# Reading the interface of a helical minibinder

The starting design is a 72-residue minibinder that rests its first two helices against its target, a DNA-binding transcriptional regulator.

Target sequence: MIEREEREKKILEILRNSETLVSGTYLAEFFDVSRQVIVQDIAILKAKNIDIISTNRGYRLLSKGIKKIIKVKHDDSEIRNELNAIVDLGASVEDVFVIHKTYGEIRVKLDIKSRRDVDLLVENINSKLSKPLKNLTDNYHYHTIIAENENIFKEVEDKLKKLGILIEE

Starting design: SILWRIFEIFQRDGMRDLSREAQNILVDVYDDEDNDEDVKRRAKDRIRDLIRRFPPRYAVDLRLIIEVIERK

This is the structural model for those sequences.
């Protein structure tokens, strides 16, 4: 019998590696426990803020996308062009962060997935409801990008390079 | 369980591609609500392909997975 905590970690590994829904029957067989034990394990994982989608046929993680961090520099006038270029290629922007000399990393969640999300962010900046984080660090900043595959990341990088804002290593 | 033990061997040895491919084959079998013999047969053939493509020392473990698929 596997301890519940070890079983929870292995459930996450199985879900992370799966290309499709993982049935409760498979998990119950894999761990030699009842379906009810698996249901309880999934509930505990969800309570820990792990984004698991539960259906009557099985479980999956909400996102299987690949993450990559990019470094950019641009002023406020380029924010819309930058973010639209990313979402138009089928990627999303999870966050923005800067490396502050005094305070270290300062990170803000964005969850930009569409042009509508971009518009809302730009409107908040233009109305002075918020100020861009990049202003703390001379317009240098980073984004965590989520995309389905490496080809999309390459297209994102190429587009940002053509816009003149990508900072290459 | 036997599956747990098999996949621990794959992880211990760093066989990430083997582990991922074998897991996905098993998940597909268990996703088939009809328990269709064609689904099971194709899954067993996919495992046999893994036996051919990966180091021979895993062949015993992969044949045990075939037995799990057959018993289902």
């Amino acid at each position: 019998m596997i301890e519940r905590e070890e079983r929870e970690k292995k459930i996450l590994e199985i879900l992370r590696n799966s290309e499709t829904l993982v049935s409760g029957t498979y998990l119950a067989e894999f761990f030699d426990v009842s379906r009810q034990v698996i249901v309880q394990d999934i509930a505990i994982l969800k309570a820990k803020n792990i984004d698991i989608i539960s259906t009557n046929r099985g479980y999956r993680l909400l996102s299987k996308g690949i993450k990559k961090i990019i470094k950019v520099k641009h002023d406020d006038s380029e924010i819309r062009n930058e973010l639209n270029a990313i979402v138009d290629l089928g990627a999303s922007v999870e966050d923005v962060f800067v490396i502050h000399k005094t305070y270290g990393e300062i990170r803000v969640k964005l969850d930009i997935k569409s042009r509508r999300d971009v518009d809302l962010l730009v409107e908040n900046i233009n109305s002075k409801l918020s100020k861009p984080l990049k202003n703390l660090t001379d317009n240098y900043h980073y984004h965590t990008i989520i995309a389905e595959n490496e080809n999309i990341f390459k297209e994102v990088e190429d587009k940002l390079k053509k816009l003149g804002i990508l900072i290459e290593e | 369980s036997i599956l747990w033990r098999i996949f621990e061997i794959f992880q211990r040895d760093g066989m990430r591609d083997l582990s991922r491919e074998a897991q996905n084959i098993l998940v597909d079998v268990y996703d088939d609500e009809d328990n269709d013999e064609d689904v099971k047969r194709r899954a067993k053939d996919r495992i046999r392909d893994l036996i051919r493509r990966f180091p021979p020392r895993y062949a015993v473990d992969l044949r045990l997975i075939i037995e799990v698929i057959e018993r289902k």

On binder helix 1, L3, W4 and F7 gather around target F30. On helix 2, L26, V27 and Y30 meet target Y26, while Q23 and N24 hydrogen-bond to the target backbone. Every structure here, like every gain, loss or neutral result, is a computational estimate rather than a measurement.

## 1. Q11D and E33D

Problem. Binder Q11 hydrogen-bonds to target K10, and binder E33 forms a salt bridge with target R57. What does aspartate do at both positions?

Solution. The prediction is essentially unchanged, and the starting design remains the baseline. D33 keeps the bridge. D11 pairs with target K10 but approaches the negative E13, so attraction and repulsion may cancel.

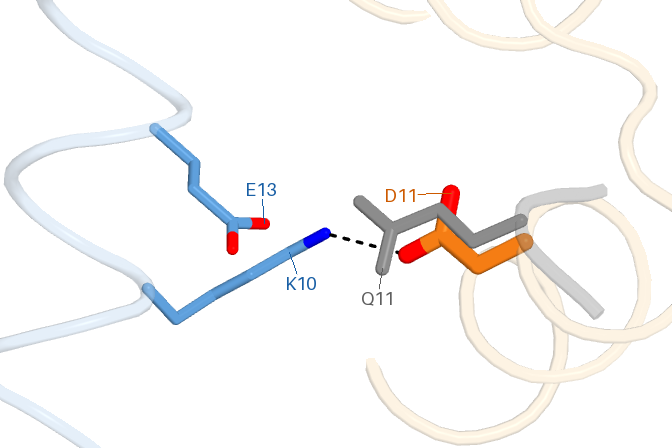
Q11D beside target K10 and E13, with the old side chain gray, the new one orange and target residues blue. In every panel, a dashed line is a polar contact in that particular model; the text counts only contacts that most of the models share.

## 2. W4Y and Q23L

Problem. Binder W4 contacts target I2, E6, K10 and F30, while binder Q23 hydrogen-bonds to the backbone of target I14. How do tyrosine and leucine fare?

Solution. The mutant comes out behind in the prediction, with no reliable placement. Leucine cannot make glutamine's hydrogen bond, but either edit could be responsible.

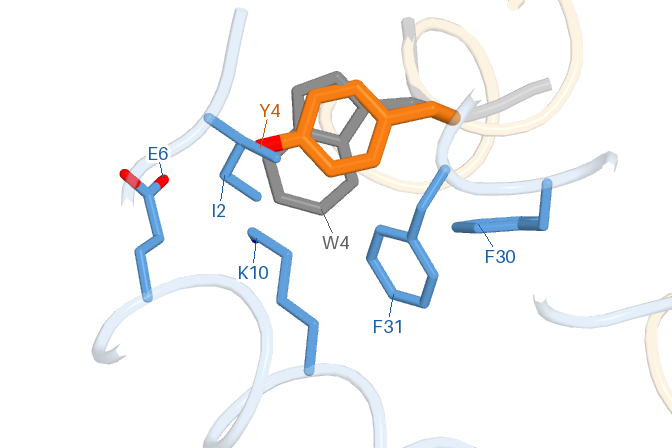
W4Y among target I2, E6, K10, F30 and F31.

## 3. Y30L and V68L

Problem. Binder Y30 lies against target T25, Y26 and E29; V68, in binder helix 4, has no lasting target contact. What if both become leucine?

Solution. The predicted loss is large, and the binding arrangement uncertain. Removing tyrosine's broad ring from the interface is the likelier cause.

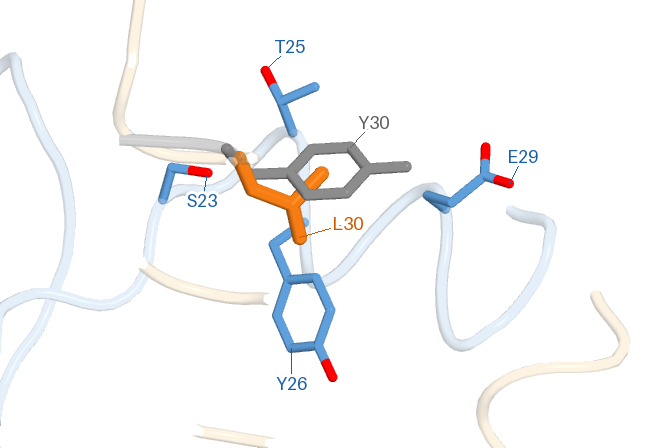
Y30L, overlaid on the earlier pose, near target T25, Y26 and E29.

## 4. S1H and Q11Y

Problem. Binder S1 hydrogen-bonds to the backbone of target F30, and binder Q11 to target K10. What happens with rings at both positions?

Solution. The calculation disfavors the mutant and cannot place it reliably. The bulkier side chains may disrupt either hydrogen bond.

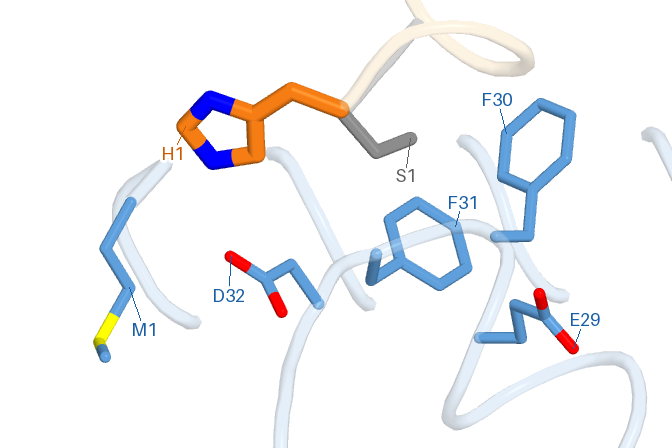
S1H near target E29, F30, F31 and D32.

## 5. W4Y and V60R

Problem. Binder W4 touches target I2, E6, K10 and F30, while V60, in binder helix 4, makes no consistent contact. What do tyrosine and arginine change?

Solution. The modelled interface improves, and both edits enter the baseline. Y4 contacts target I2, K10, F30 and now F31, and binder S1 adds a hydrogen bond to the backbone of target E29. The smaller ring may fit this patch better. R60 still lacks steady contact, although an indirect contribution is possible.

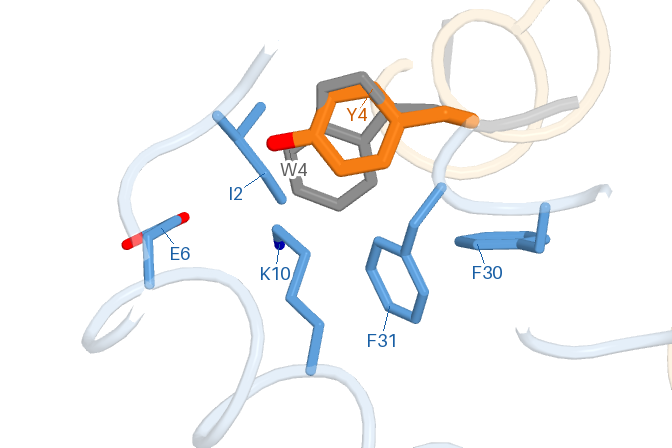
W4Y with target I2, E6, K10, F30 and F31.

## 6. S1N and D28T

Problem. Binder S1 touches target F30 and bonds to the backbone there and at E29. Binder D28 grazes target T20. How do asparagine and threonine compare?

Solution. Predicted affinity is lower. N1 keeps only the bond to target E29, and T28 has no steady contact. Losing the grip on target F30 may outweigh the disappearance of a repulsion between binder E8 and target E6.

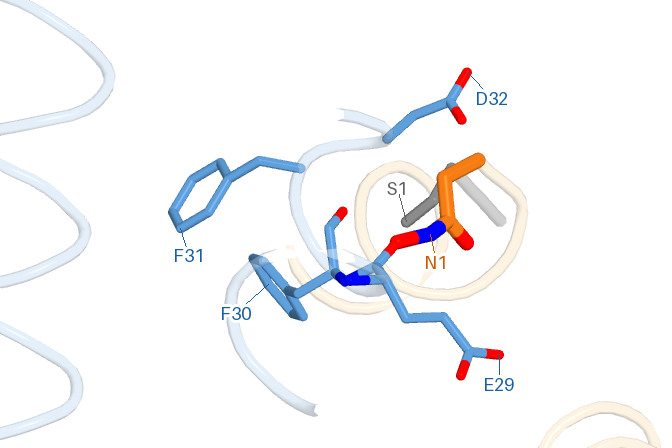
S1N beside target E29, F30, F31 and D32.

## 7. L3F and Y4W

Problem. Binder L3 and Y4 share target F30, with Y4 also reaching target I2, K10 and F31. What follows from enlarging both?

Solution. The mutant falls far behind in the prediction and has no dependable pose. The starting design accommodates tryptophan, so crowding by F3 is a plausible, unproven cause.

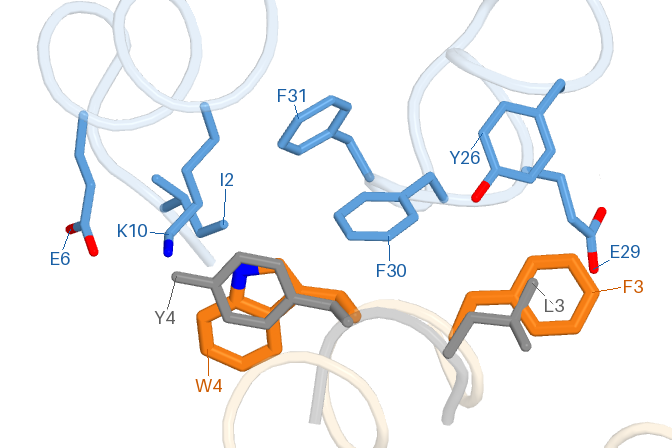
L3F and Y4W near target I2, K10, Y26, F30 and F31.

## 8. F7D and E33D

Problem. Binder F7 rests against target F30, and binder loop residue E33 now only brushes target R57. How does aspartate suit each?

Solution. The calculation strongly disfavors the pair, leaving its contacts unresolved. E33D appears in the neutral first mutant, so suspicion falls on F7D, which puts a charge beside a nonpolar ring.

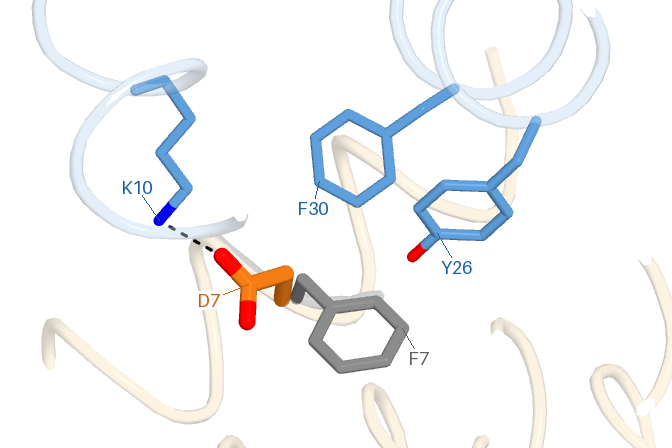
F7D near target K10, Y26 and F30.

## 9. N24K and Y30K

Problem. Binder N24 bonds to the backbone of target N17 and E19. Binder Y30 covers target T25 and Y26 and hydrogen-bonds to E29. What do two lysines do?

Solution. Predicted affinity is much lower, and no clear arrangement emerges. Despite the acidic neighbors, lysine probably replaces neither the short amide's bonding geometry nor the ring's flat surface.

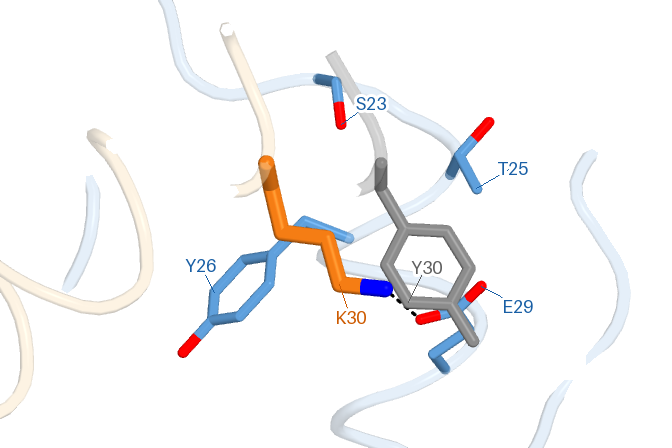
Y30K beside target S23, T25, Y26 and E29.

## 10. L26F and V27T

Problem. Binder L26 and V27 both contact target Y26, and the valine also meets target V22. How do phenylalanine and threonine fare?

Solution. A large predicted loss follows, without a trustworthy pose. Phenylalanine may crowd the site, or threonine's hydroxyl may be costly to bury.

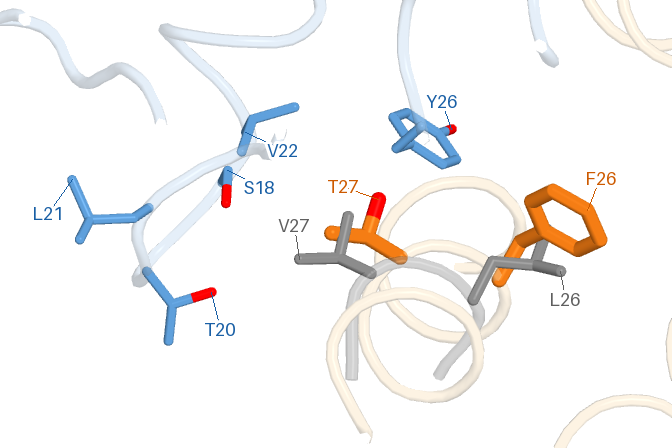
L26F and V27T near target T20, L21, V22 and Y26.

## 11. F7L and E33P

Problem. Binder F7 meets target F30, while binder E33 lightly touches target R57. What happens with leucine and proline?

Solution. The modelled interface deteriorates sharply. L7 still reaches target F30, but P33 has no steady contact. Binder Q11 loses its bond to target K10, and binder E8 is no longer near target E6. Leucine may seat helix 1 differently, or proline may distort the loop.

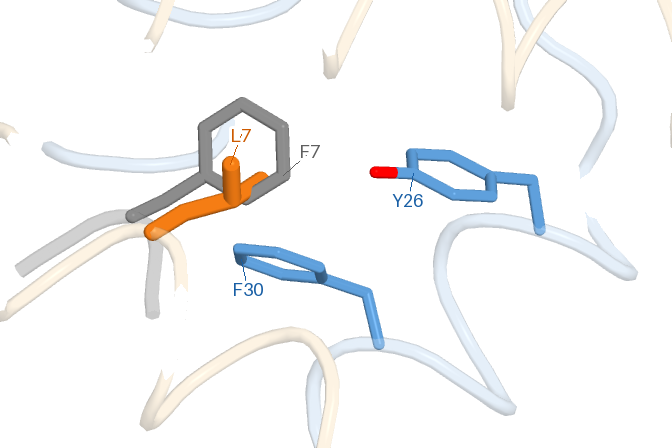
F7L beside target Y26 and F30.

## 12. E8D and D31N

Problem. Binder E8 forms a salt bridge with target K10 but sits near the like-charged E6. Binder D31 pairs with target R57. What comes of shortening one acid and neutralizing the other?

Solution. The predicted gain is large, and this mutant becomes the baseline. D8 only skims target K10, while N31 hydrogen-bonds to target T20 and the backbone of L21. Reduced repulsion and asparagine's ability to donate hydrogen bonds may outweigh the lost salt bridges, though neither edit is tested alone.

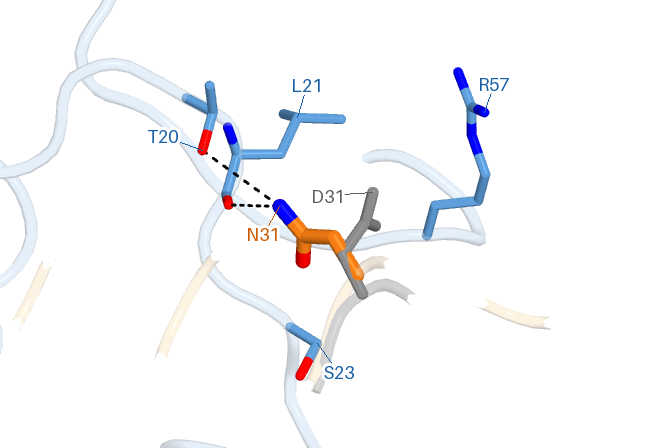
D31N among target T20, L21, S23 and R57.

## 13. Q23L and N31R

Problem. Binder Q23 bonds to the backbone of target I14, and binder N31 to target T20 and L21. How do leucine and arginine compare?

Solution. The mutant comes out far behind in the prediction, its placement uncertain. Leucine lacks the amide, and arginine may be too long for the target loop.

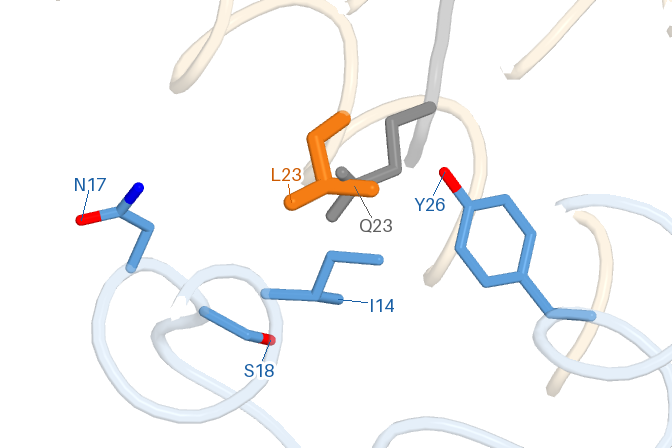
Q23L near target I14, N17, S18 and Y26.

## 14. F7E and Q23I

Problem. Binder F7 contacts target F30, and binder Q23 both touches and bonds to target I14. What if the first becomes charged and the second nonpolar?

Solution. Predicted affinity is far lower, and the contacts cannot be assigned. Glutamate probably suits the aromatic patch poorly, while isoleucine's side chain cannot hydrogen-bond.

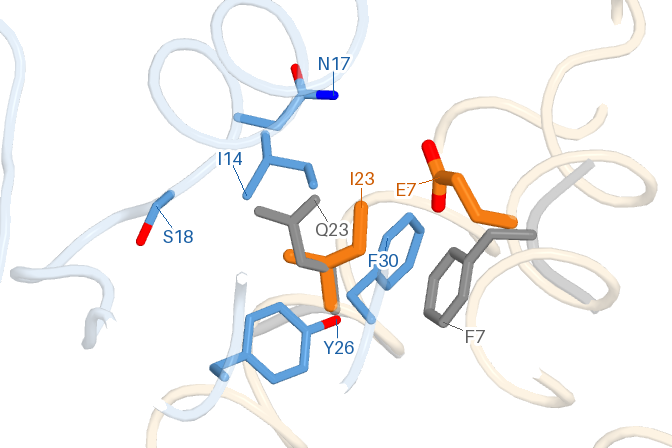
F7E and Q23I, overlaid on the earlier pose, near target I14, Y26 and F30.

## 15. L26K and N31Y

Problem. Binder L26 leans on target Y26, while binder N31 bonds to target T20 and L21. What do lysine and tyrosine bring?

Solution. This pair is heavily disfavored by the calculation, which settles on no reliable pose. Burying a charge or crowding the target loop could explain it.

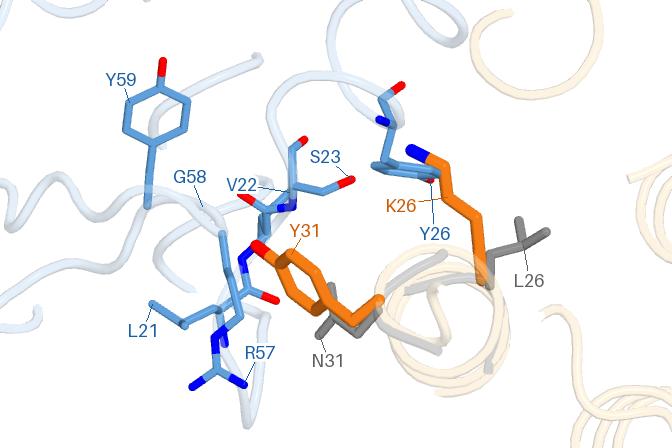
L26K and N31Y, overlaid on the earlier pose, near target L21, V22, Y26 and R57.

## 16. Y30L and N31I

Problem. Binder Y30 meets target T25, Y26 and E29, and binder N31 engages target T20 and L21. What happens when both become aliphatic?

Solution. The result is a large predicted loss with an unresolved interface. Both side chains give up hydrogen bonding, which, along with the missing ring, may account for it.

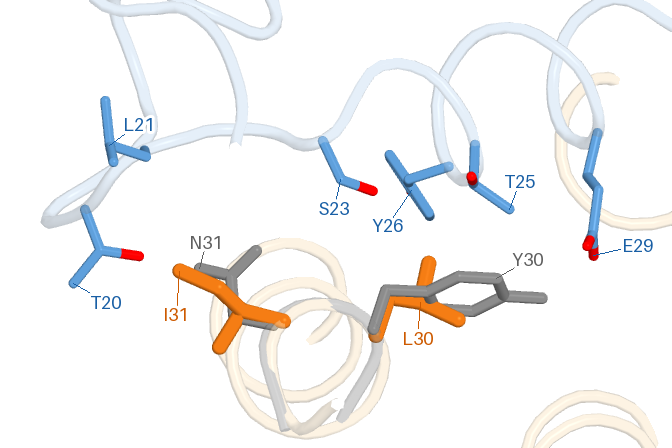
Y30L and N31I, overlaid on the earlier pose, near target T20, L21, Y26 and E29.

## What this target wants from a binder

The best design is mutant 12, carrying W4Y, E8D, D31N and V60R. It comes out far ahead of the start in the prediction, with a confidently modelled interface.

Final design: SILYRIFDIFQRDGMRDLSREAQNILVDVYNDEDNDEDVKRRAKDRIRDLIRRFPPRYARDLRLIIEVIERK

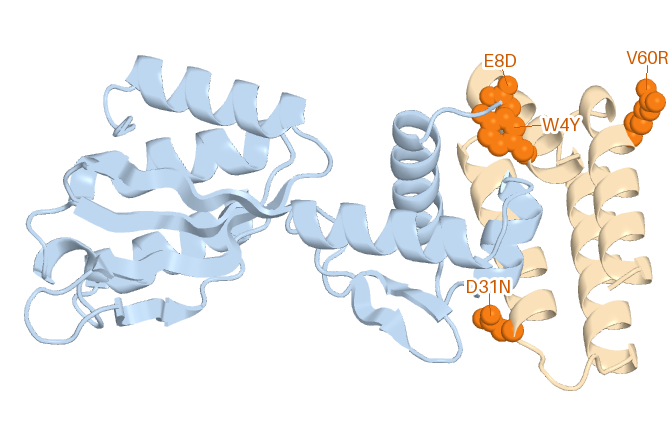
The final complex, with the target pale blue, the binder pale orange and side chains that differ from the start as orange spheres.

The predictions favor close nonpolar packing around two target rings: binder L3, Y4 and F7 around F30, and binder L26, V27 and Y30 around Y26. At the edges they favor neutral hydrogen-bonding side chains: a small serine at binder position 1 and amides at 11, 23, 24 and 31, mostly engaging the target backbone. The shorter acid at position 8 may help by staying clear of target E6.

The calculation disfavors mutants that put charges at binder positions 7, 26 or 30, remove the rings at 7 or 30, enlarge 1, 3 or 26, or replace the amides at 23 and 31 with nonpolar or bulky groups. Because all edits come in pairs, these preferences at individual positions remain inferences.